Q: What is the target?

A: A desulfoferrodoxin ferrous iron-binding domain-containing protein from Candidatus Falkowbacteria, possibly just one domain of it. The binder is a nanobody.

Q: The target sequence is: MEPQKMKDIFNPNDLEKKHTPVIERLGGDKVLVRVGIIPHVMEEAHYIESIELYCNKALIEKKGLKSGMPAEAEFTVVELKEEDVLMARETCNLHGYWESI

The starting nanobody is: QVQLQESGGGLVQAGGSLRLSCAKSGRTFSNIIMGWFRQAPGKEREFVAAIASNSGVTNYADSVKGRFTILRDKGMNTAYLQMNSLEPEDTAVYYCAARELSGGKLSDEVFWGQGTQVTVSS

Here is the predicted structure of the unmutated complex.
Amino acid sequence: MEPQKMKDIFNPNDLEKKHTPVIERLGGDKVLVRVGIIPHVMEEAHYIESIELYCNKALIEKKGLKSGMPAEAEFTVVELKEEDVLMARETCNLHGYWESI
Amino acid sequence: QVQLQESGGGLVQAGGSLRLSCAKSGRTFSNIIMGWFRQAPGKEREFVAAIASNSGVTNYADSVKGRFTILRDKGMNTAYLQMNSLEPEDTAVYYCAARELSGGKLSDEVFWGQGTQVTVSS
């Protein structure tokens, strides 16, 4: 299934803001992925089921989430380099599959 | 405050290359989107390319894909636009833009440079 993606990085709509994962480098090998640019709800009927992190197109890890948890996940990327390209994907139980910018 | 300064514009023959630079100074952003827009006389400003600092993901307008490459200098807050295979239609004022992406929020404020002229002669 092809992920949905923010169309205009400088002018996103509300659905894109809530579902586009944001990647933050915390220093060292640590990466935080939050969903989304505006924090997504994590309720029983509506929540982020999982977050995936890729480095240079290779899957690092997929982490499952449950309602009540923050819509985020922290990852360790062994020997993370400044030039490495990071991409995240998330699955929302109501709004499908989304890819980070 | 935040300032953006473009450089590297000029006159080049069709088929040639130029590299634009955009240096950001002022407040440090932990996560930033930097990009390039361009505006030719009588036309609307159009998106050219962007890069997100923490991910490294790039995005390009269809008209420049394969010819232009956006790059970022780590730790120096500088973005570059490598422009190859230039065409007369690429003639425009090129503007650097930046937008903070911190704490999961995309800032409402967009910072703009003053622009640098690129002229491609036939």

Where is the site?

A: It spans a target loop carrying I9, F10 and P12, a strand from V22 to R25, and residues around L86 and the C-terminal I101. Numbering is sequential along each chain, with no antibody scheme. Nothing here is measured: all structures and binding effects are a model's predictions.

Q: The binder's L101, in CDR3, rests against target V22. What does L101R do?

A: Computed binding goes down sharply, and the candidate has no reliable pose. A long, charged side chain may suit this nonpolar spot poorly.

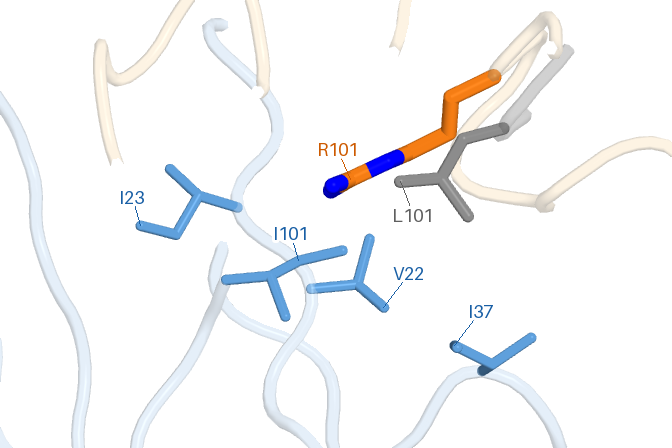
Binder substitution L101R near target V22, I23, I37 and I101, with the old side chain gray, the new one orange and target residues blue. The close-ups each come from a single predicted structure, whose polar contacts are dashed; only those that persist from model to model count as bonds in the text.

Q: G56, in the binder's CDR2, only grazes target V85. How does G56Y fare?

A: It is a far poorer predicted binder, with no dependable placement on the target. The loop may need glycine's flexibility or lack room for a ring.

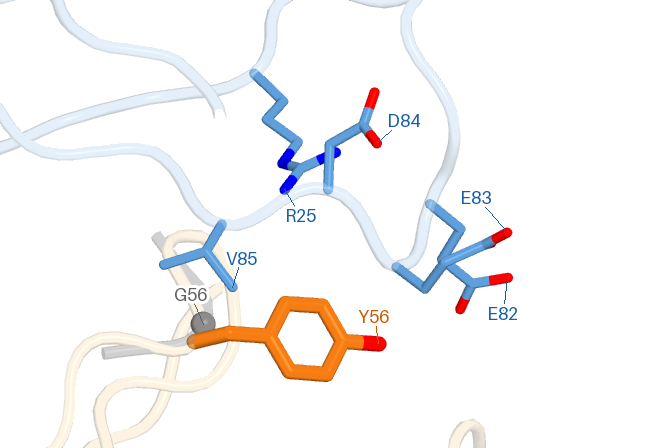
Binder G56Y near target R25, E82, D84 and V85.

Q: The binder's I33, in CDR1, lies against target I9 and F10. What about I33V?

A: Predicted affinity is about the same, so the parent sequence stays. Valine reaches both residues, suggesting that a smaller hydrophobic group suffices. Elsewhere, binder L101 leaves target V22 and binder G104 loses its hydrogen bond to target E24.

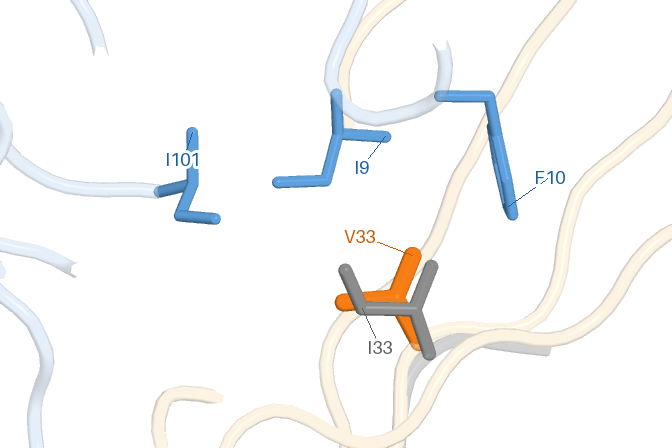
Binder I33V with target I9, F10 and I101.

Q: Binder S55, in CDR2, touches target I23, makes a backbone-to-backbone hydrogen bond with L86 and bonds to the backbone of I101. What happens with S55G?

A: It is expected to hurt badly. No trustworthy pose emerges. Losing the hydroxyl and loosening the backbone probably undoes an anchor between these target segments.

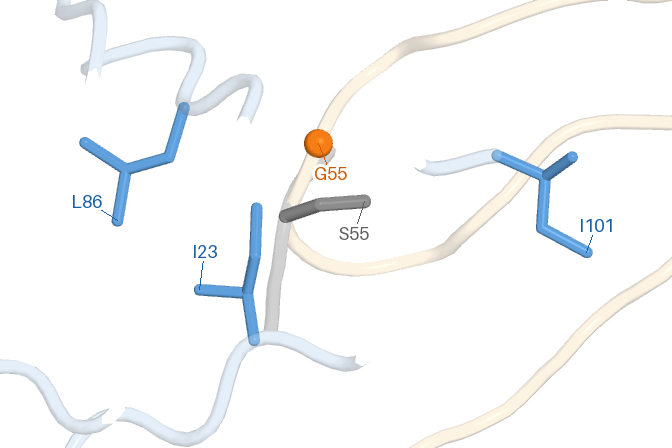
Binder S55G with target I23, L86 and I101.

Q: V57, also in the binder's CDR2, contacts target I101. And V57F?

A: Predicted affinity rises, and this candidate becomes the parent sequence. Phenylalanine keeps target I101 and also reaches I9, so the larger ring likely bridges two hydrophobic side chains where valine met only one.

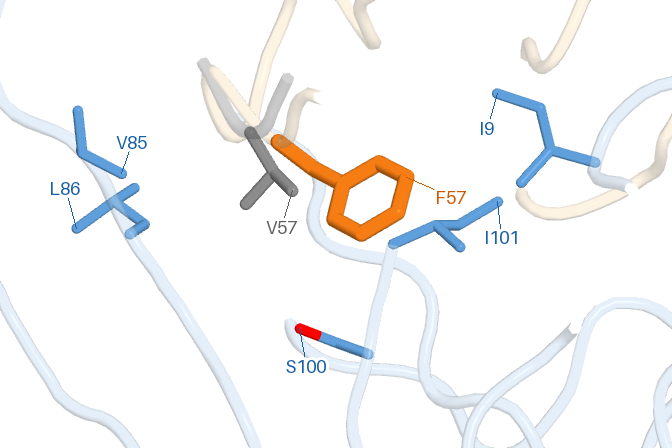
Binder V57F among target I9, V85, L86, S100 and I101.

Q: The binder's N54, in CDR2, sits against target E24 and R25, hydrogen-bonding with R25 through both backbone and side chain. What follows from N54W?

A: It is predicted to weaken binding greatly. Tryptophan instead touches target I101 and bonds to its backbone. Binder N31 and S55 lose target I23, and S55 loses L86, while binder N59 bonds to the backbone of target K7 and I9. The nanobody appears to shift, perhaps because the ring cannot replace asparagine's close polar fit.

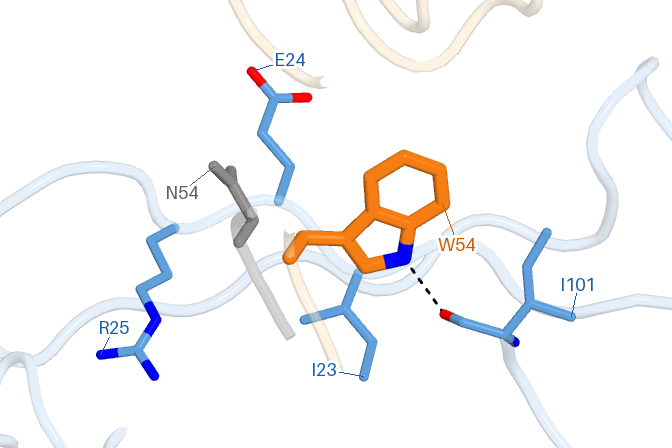
Binder N54W with target I23, E24, R25 and I101.

Q: Binder F57 spans target I9 and I101. How does F57R compare?

A: Computed binding holds roughly level, and phenylalanine stays. Arginine gives up target I9 but lies along V85, M87 and I101, forms a salt bridge with E99 and bonds to the backbone of S100. These gains may be offset by the lost packing and the nearby positive charge of target K5.

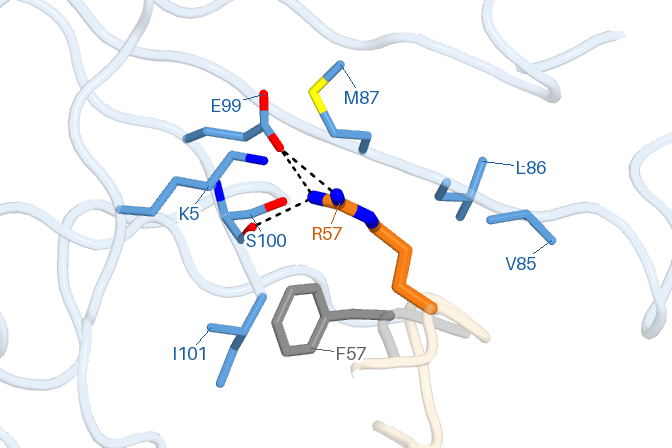
Binder F57R with target K5, V85, M87, E99, S100 and I101.

Q: K105, in the binder's CDR3, just brushes target I37. What does K105R change?

A: This is neither a better nor a poorer predicted binder, and it is not kept. Arginine meets target P39 but approaches the like-charged R34, effects that may cancel.

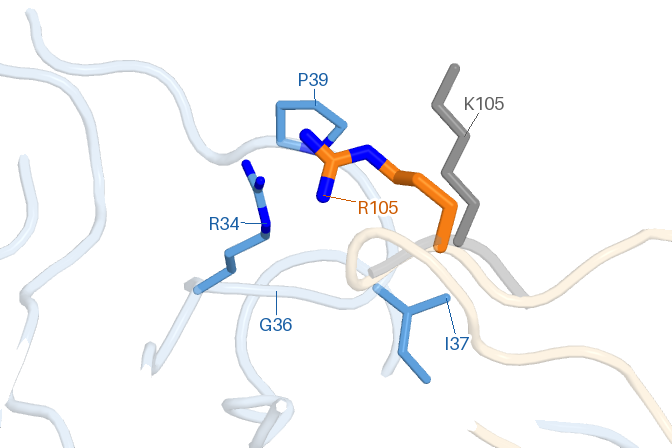
Binder K105R near target R34, I37 and P39.

Q: Its binder neighbor G104 can hydrogen-bond through its backbone to target E24. What about G104W?

A: Predicted affinity falls steeply. Tryptophan covers target R34, V35, I38, P39, A71 and E72, but neither it nor binder G103 retains a backbone bond to E24. The added surface probably comes at the cost of the loop's shape.

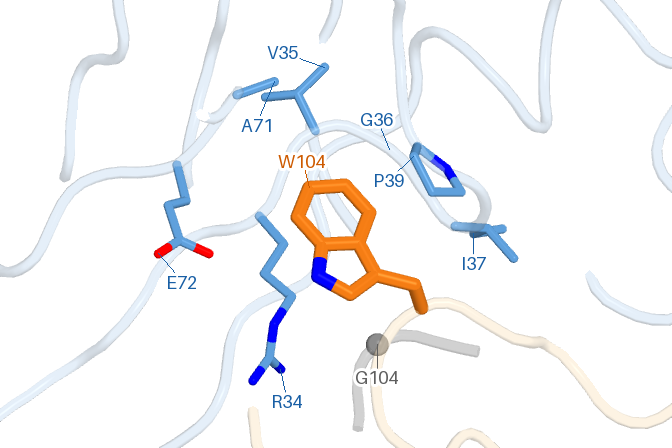
Binder G104W with target R34, V35, P39, A71 and E72.

Q: Back at binder F57, against target I9 and I101, what is the effect of F57T?

A: Computed binding goes down. Threonine bonds to the backbone of target I101 but no longer packs against either isoleucine, although binder I33 now touches I101. Phenylalanine and arginine both do better here, which suggests that reach matters.

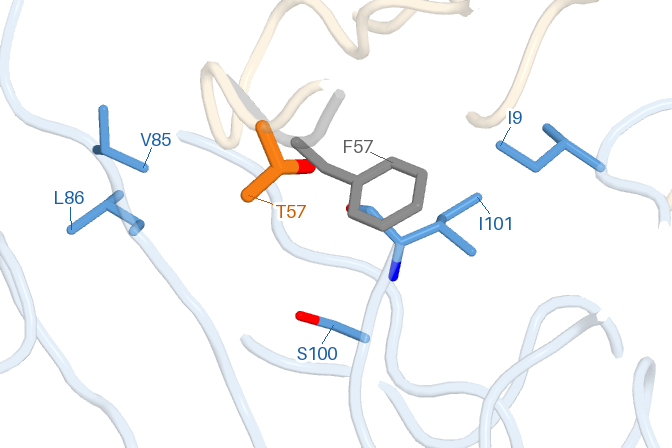
Binder F57T with target I9, V85, S100 and I101.

Q: Binder N54 holds target E24 and R25. How does N54K fare?

A: It is expected to hurt severely. Lysine finds no stable contact, and binder N31 and S55 again lose target I23, while binder F57 and N59 move toward target K5 and K7. Repulsion from target R25 may contribute, but neutral tryptophan causes a similar shift, so poor fit is the likelier shared cause.

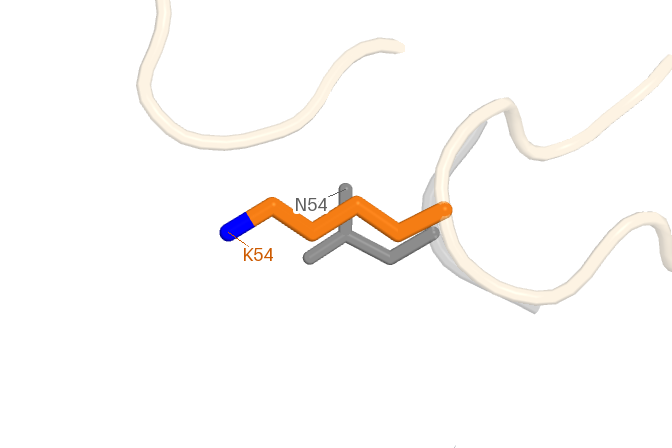
Binder N54K, with the old binder laid onto the new pose and no target residue close enough to draw.

Q: G35, in the binder's CDR1, has only a glancing contact with target F10. What does G35T do?

A: The candidate is a much poorer predicted binder. Threonine meets target F10, but binder I33 and A50 lose it. Glycine probably leaves the space in which that ring sits.

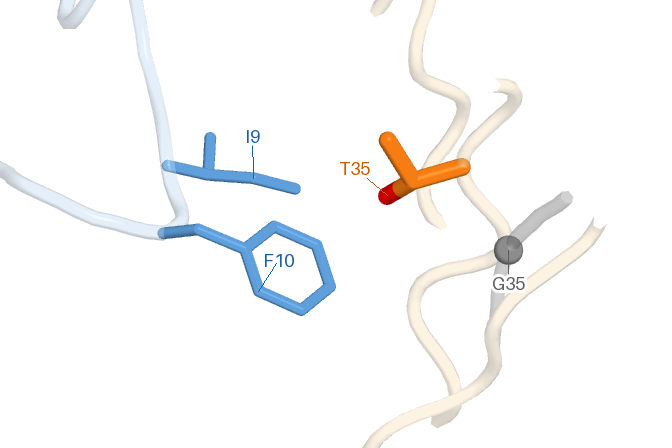
Binder G35T with target I9 and F10.

Q: And G35I, at the same binder glycine beside target F10?

A: Predicted affinity drops a long way, and the pose is uncertain. Both polar and nonpolar branched side chains fare badly here, pointing to crowding.

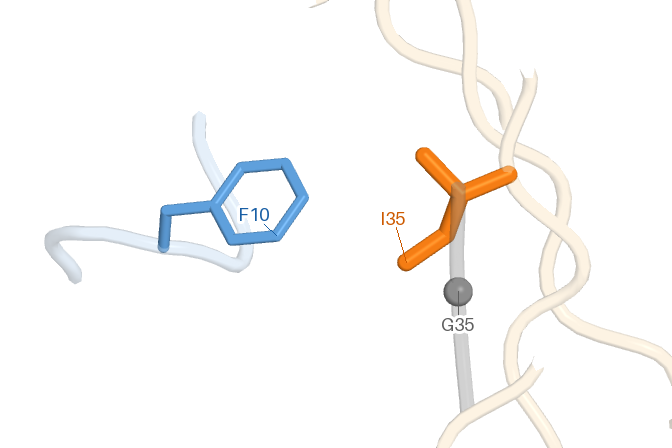
Binder G35I beside target F10.

Q: Binder L101 starts out against target V22. What comes of L101Y?

A: It is predicted to weaken binding substantially. Tyrosine settles on target I101 instead. Binder N31 and N54 lose contacts along target I23 to R25, while binder F57 and N59 engage target K5 to K7. As with arginine, a larger side chain may not fit the original arrangement.

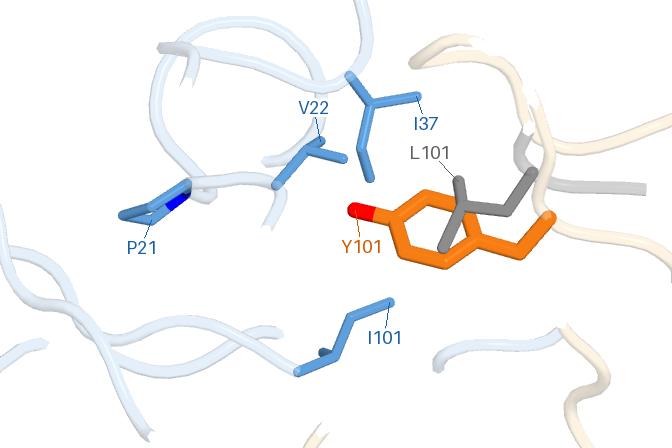
Binder L101Y with target P21, V22, I37 and I101.

Q: What about N54S, at the binder asparagine that meets target E24 and R25?

A: Computed binding goes down, though less than with tryptophan or lysine. Serine keeps the backbone hydrogen bond to target R25 but loses the side-chain bond and the packing. It seems small enough to fit, yet too short to do asparagine's job.

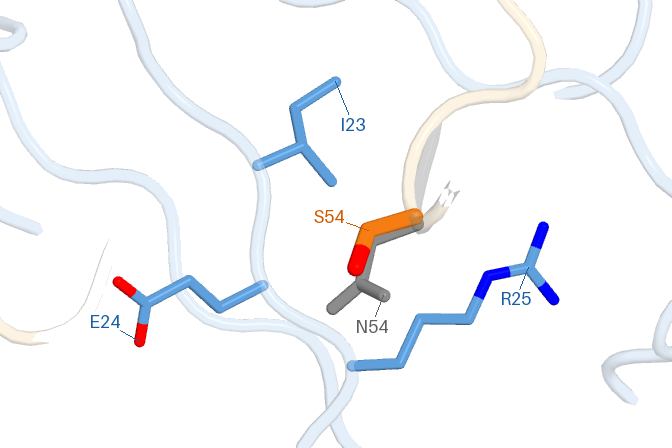
Binder N54S with target I23, E24 and R25.

Q: The binder's R99, in CDR3, lies against target F10 and bonds to its backbone. How does R99W turn out?

A: It is expected to hurt a great deal, and no convincing pose is found. A rigid ring probably cannot reproduce arginine's combination of flexible packing and hydrogen bonding.

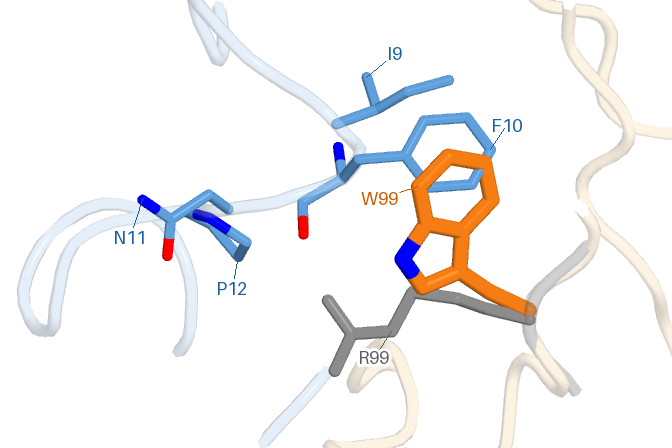
Binder R99W laid onto the earlier design's pose, with target I9, F10, N11 and P12.

Q: G103, in the binder's CDR3, makes a backbone hydrogen bond to target E24. What does G103R do?

A: It is predicted to strengthen binding and joins V57F in the parent sequence. Arginine keeps that bond, lies against target L32 and forms a salt bridge with E72. Binder D108 also pairs with target K17, and binder N59 meets target I9, though a few other contacts go. The likely benefit is added packing and charge pairing with the backbone bond intact.

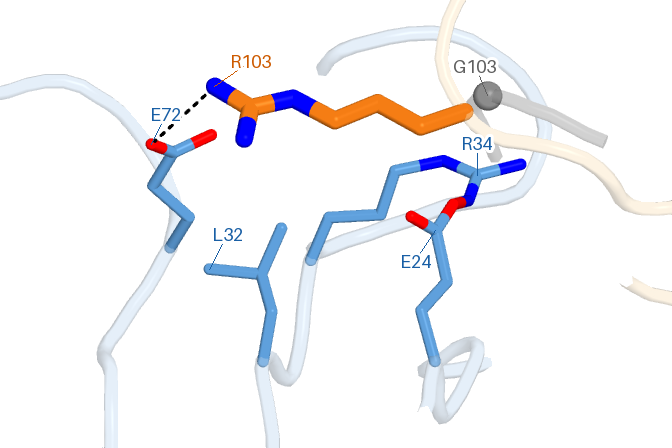
Binder G103R with target E24, L32, R34 and E72.

Q: M34, in the binder's CDR1, scarcely reaches target F10. And M34F?

A: Predicted affinity falls heavily. Phenylalanine still hardly meets target F10, and binder N54 loses much of its hold on target E24 and R25, despite new packing elsewhere. This position usually faces the nanobody's core, so the ring may disturb the loops indirectly.

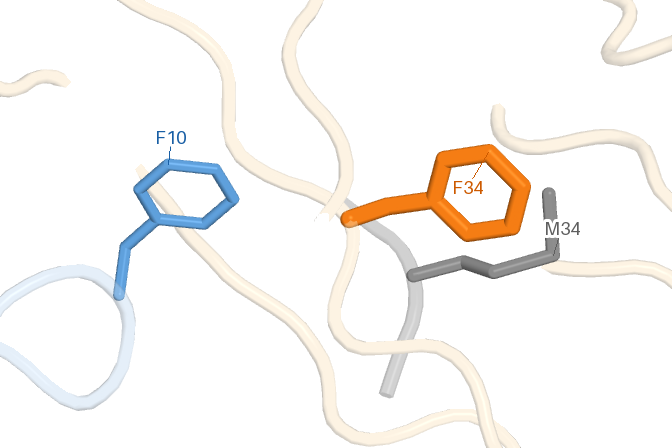
Binder M34F near target F10.

Q: Which design is best overall?

A: V57F/G103R, a far better predicted binder than the start, with a confidently modelled interface. Its sequence is: QVQLQESGGGLVQAGGSLRLSCAKSGRTFSNIIMGWFRQAPGKEREFVAAIASNSGFTNYADSVKGRFTILRDKGMNTAYLQMNSLEPEDTAVYYCAARELSRGKLSDEVFWGQGTQVTVSS

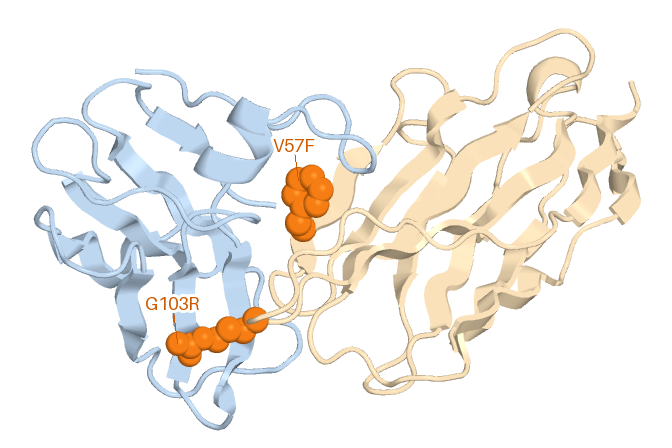
The final complex, with the target pale blue, the binder pale orange and the side chains of V57F/G103R as orange spheres.

Q: What does this target want from a binder?

A: The predictions favor a hydrophobic cradle for target F10, formed by binder I33, F37, A97, R99 and V110, with glycine at 35 leaving room. Valine also serves at 33. They favor compact polar residues in the binder's CDR2: N54 hydrogen-bonding to target R25, and S55 to the backbone of L86 and I101.

Two binder positions reward longer side chains. At 57, phenylalanine bridges target I9 and I101, and arginine does about as well through other contacts. At 103, arginine reaches target L32 and E72 while keeping the backbone bond to E24.

The predictions argue against adding bulk at binder positions 34, 35, 54, 56, 101 and 104, shrinking N54, S55 or F57, and replacing R99 with tryptophan. New contacts appear worthwhile only when the F10 cradle and the main hydrogen bonds along target I23 to R25 survive.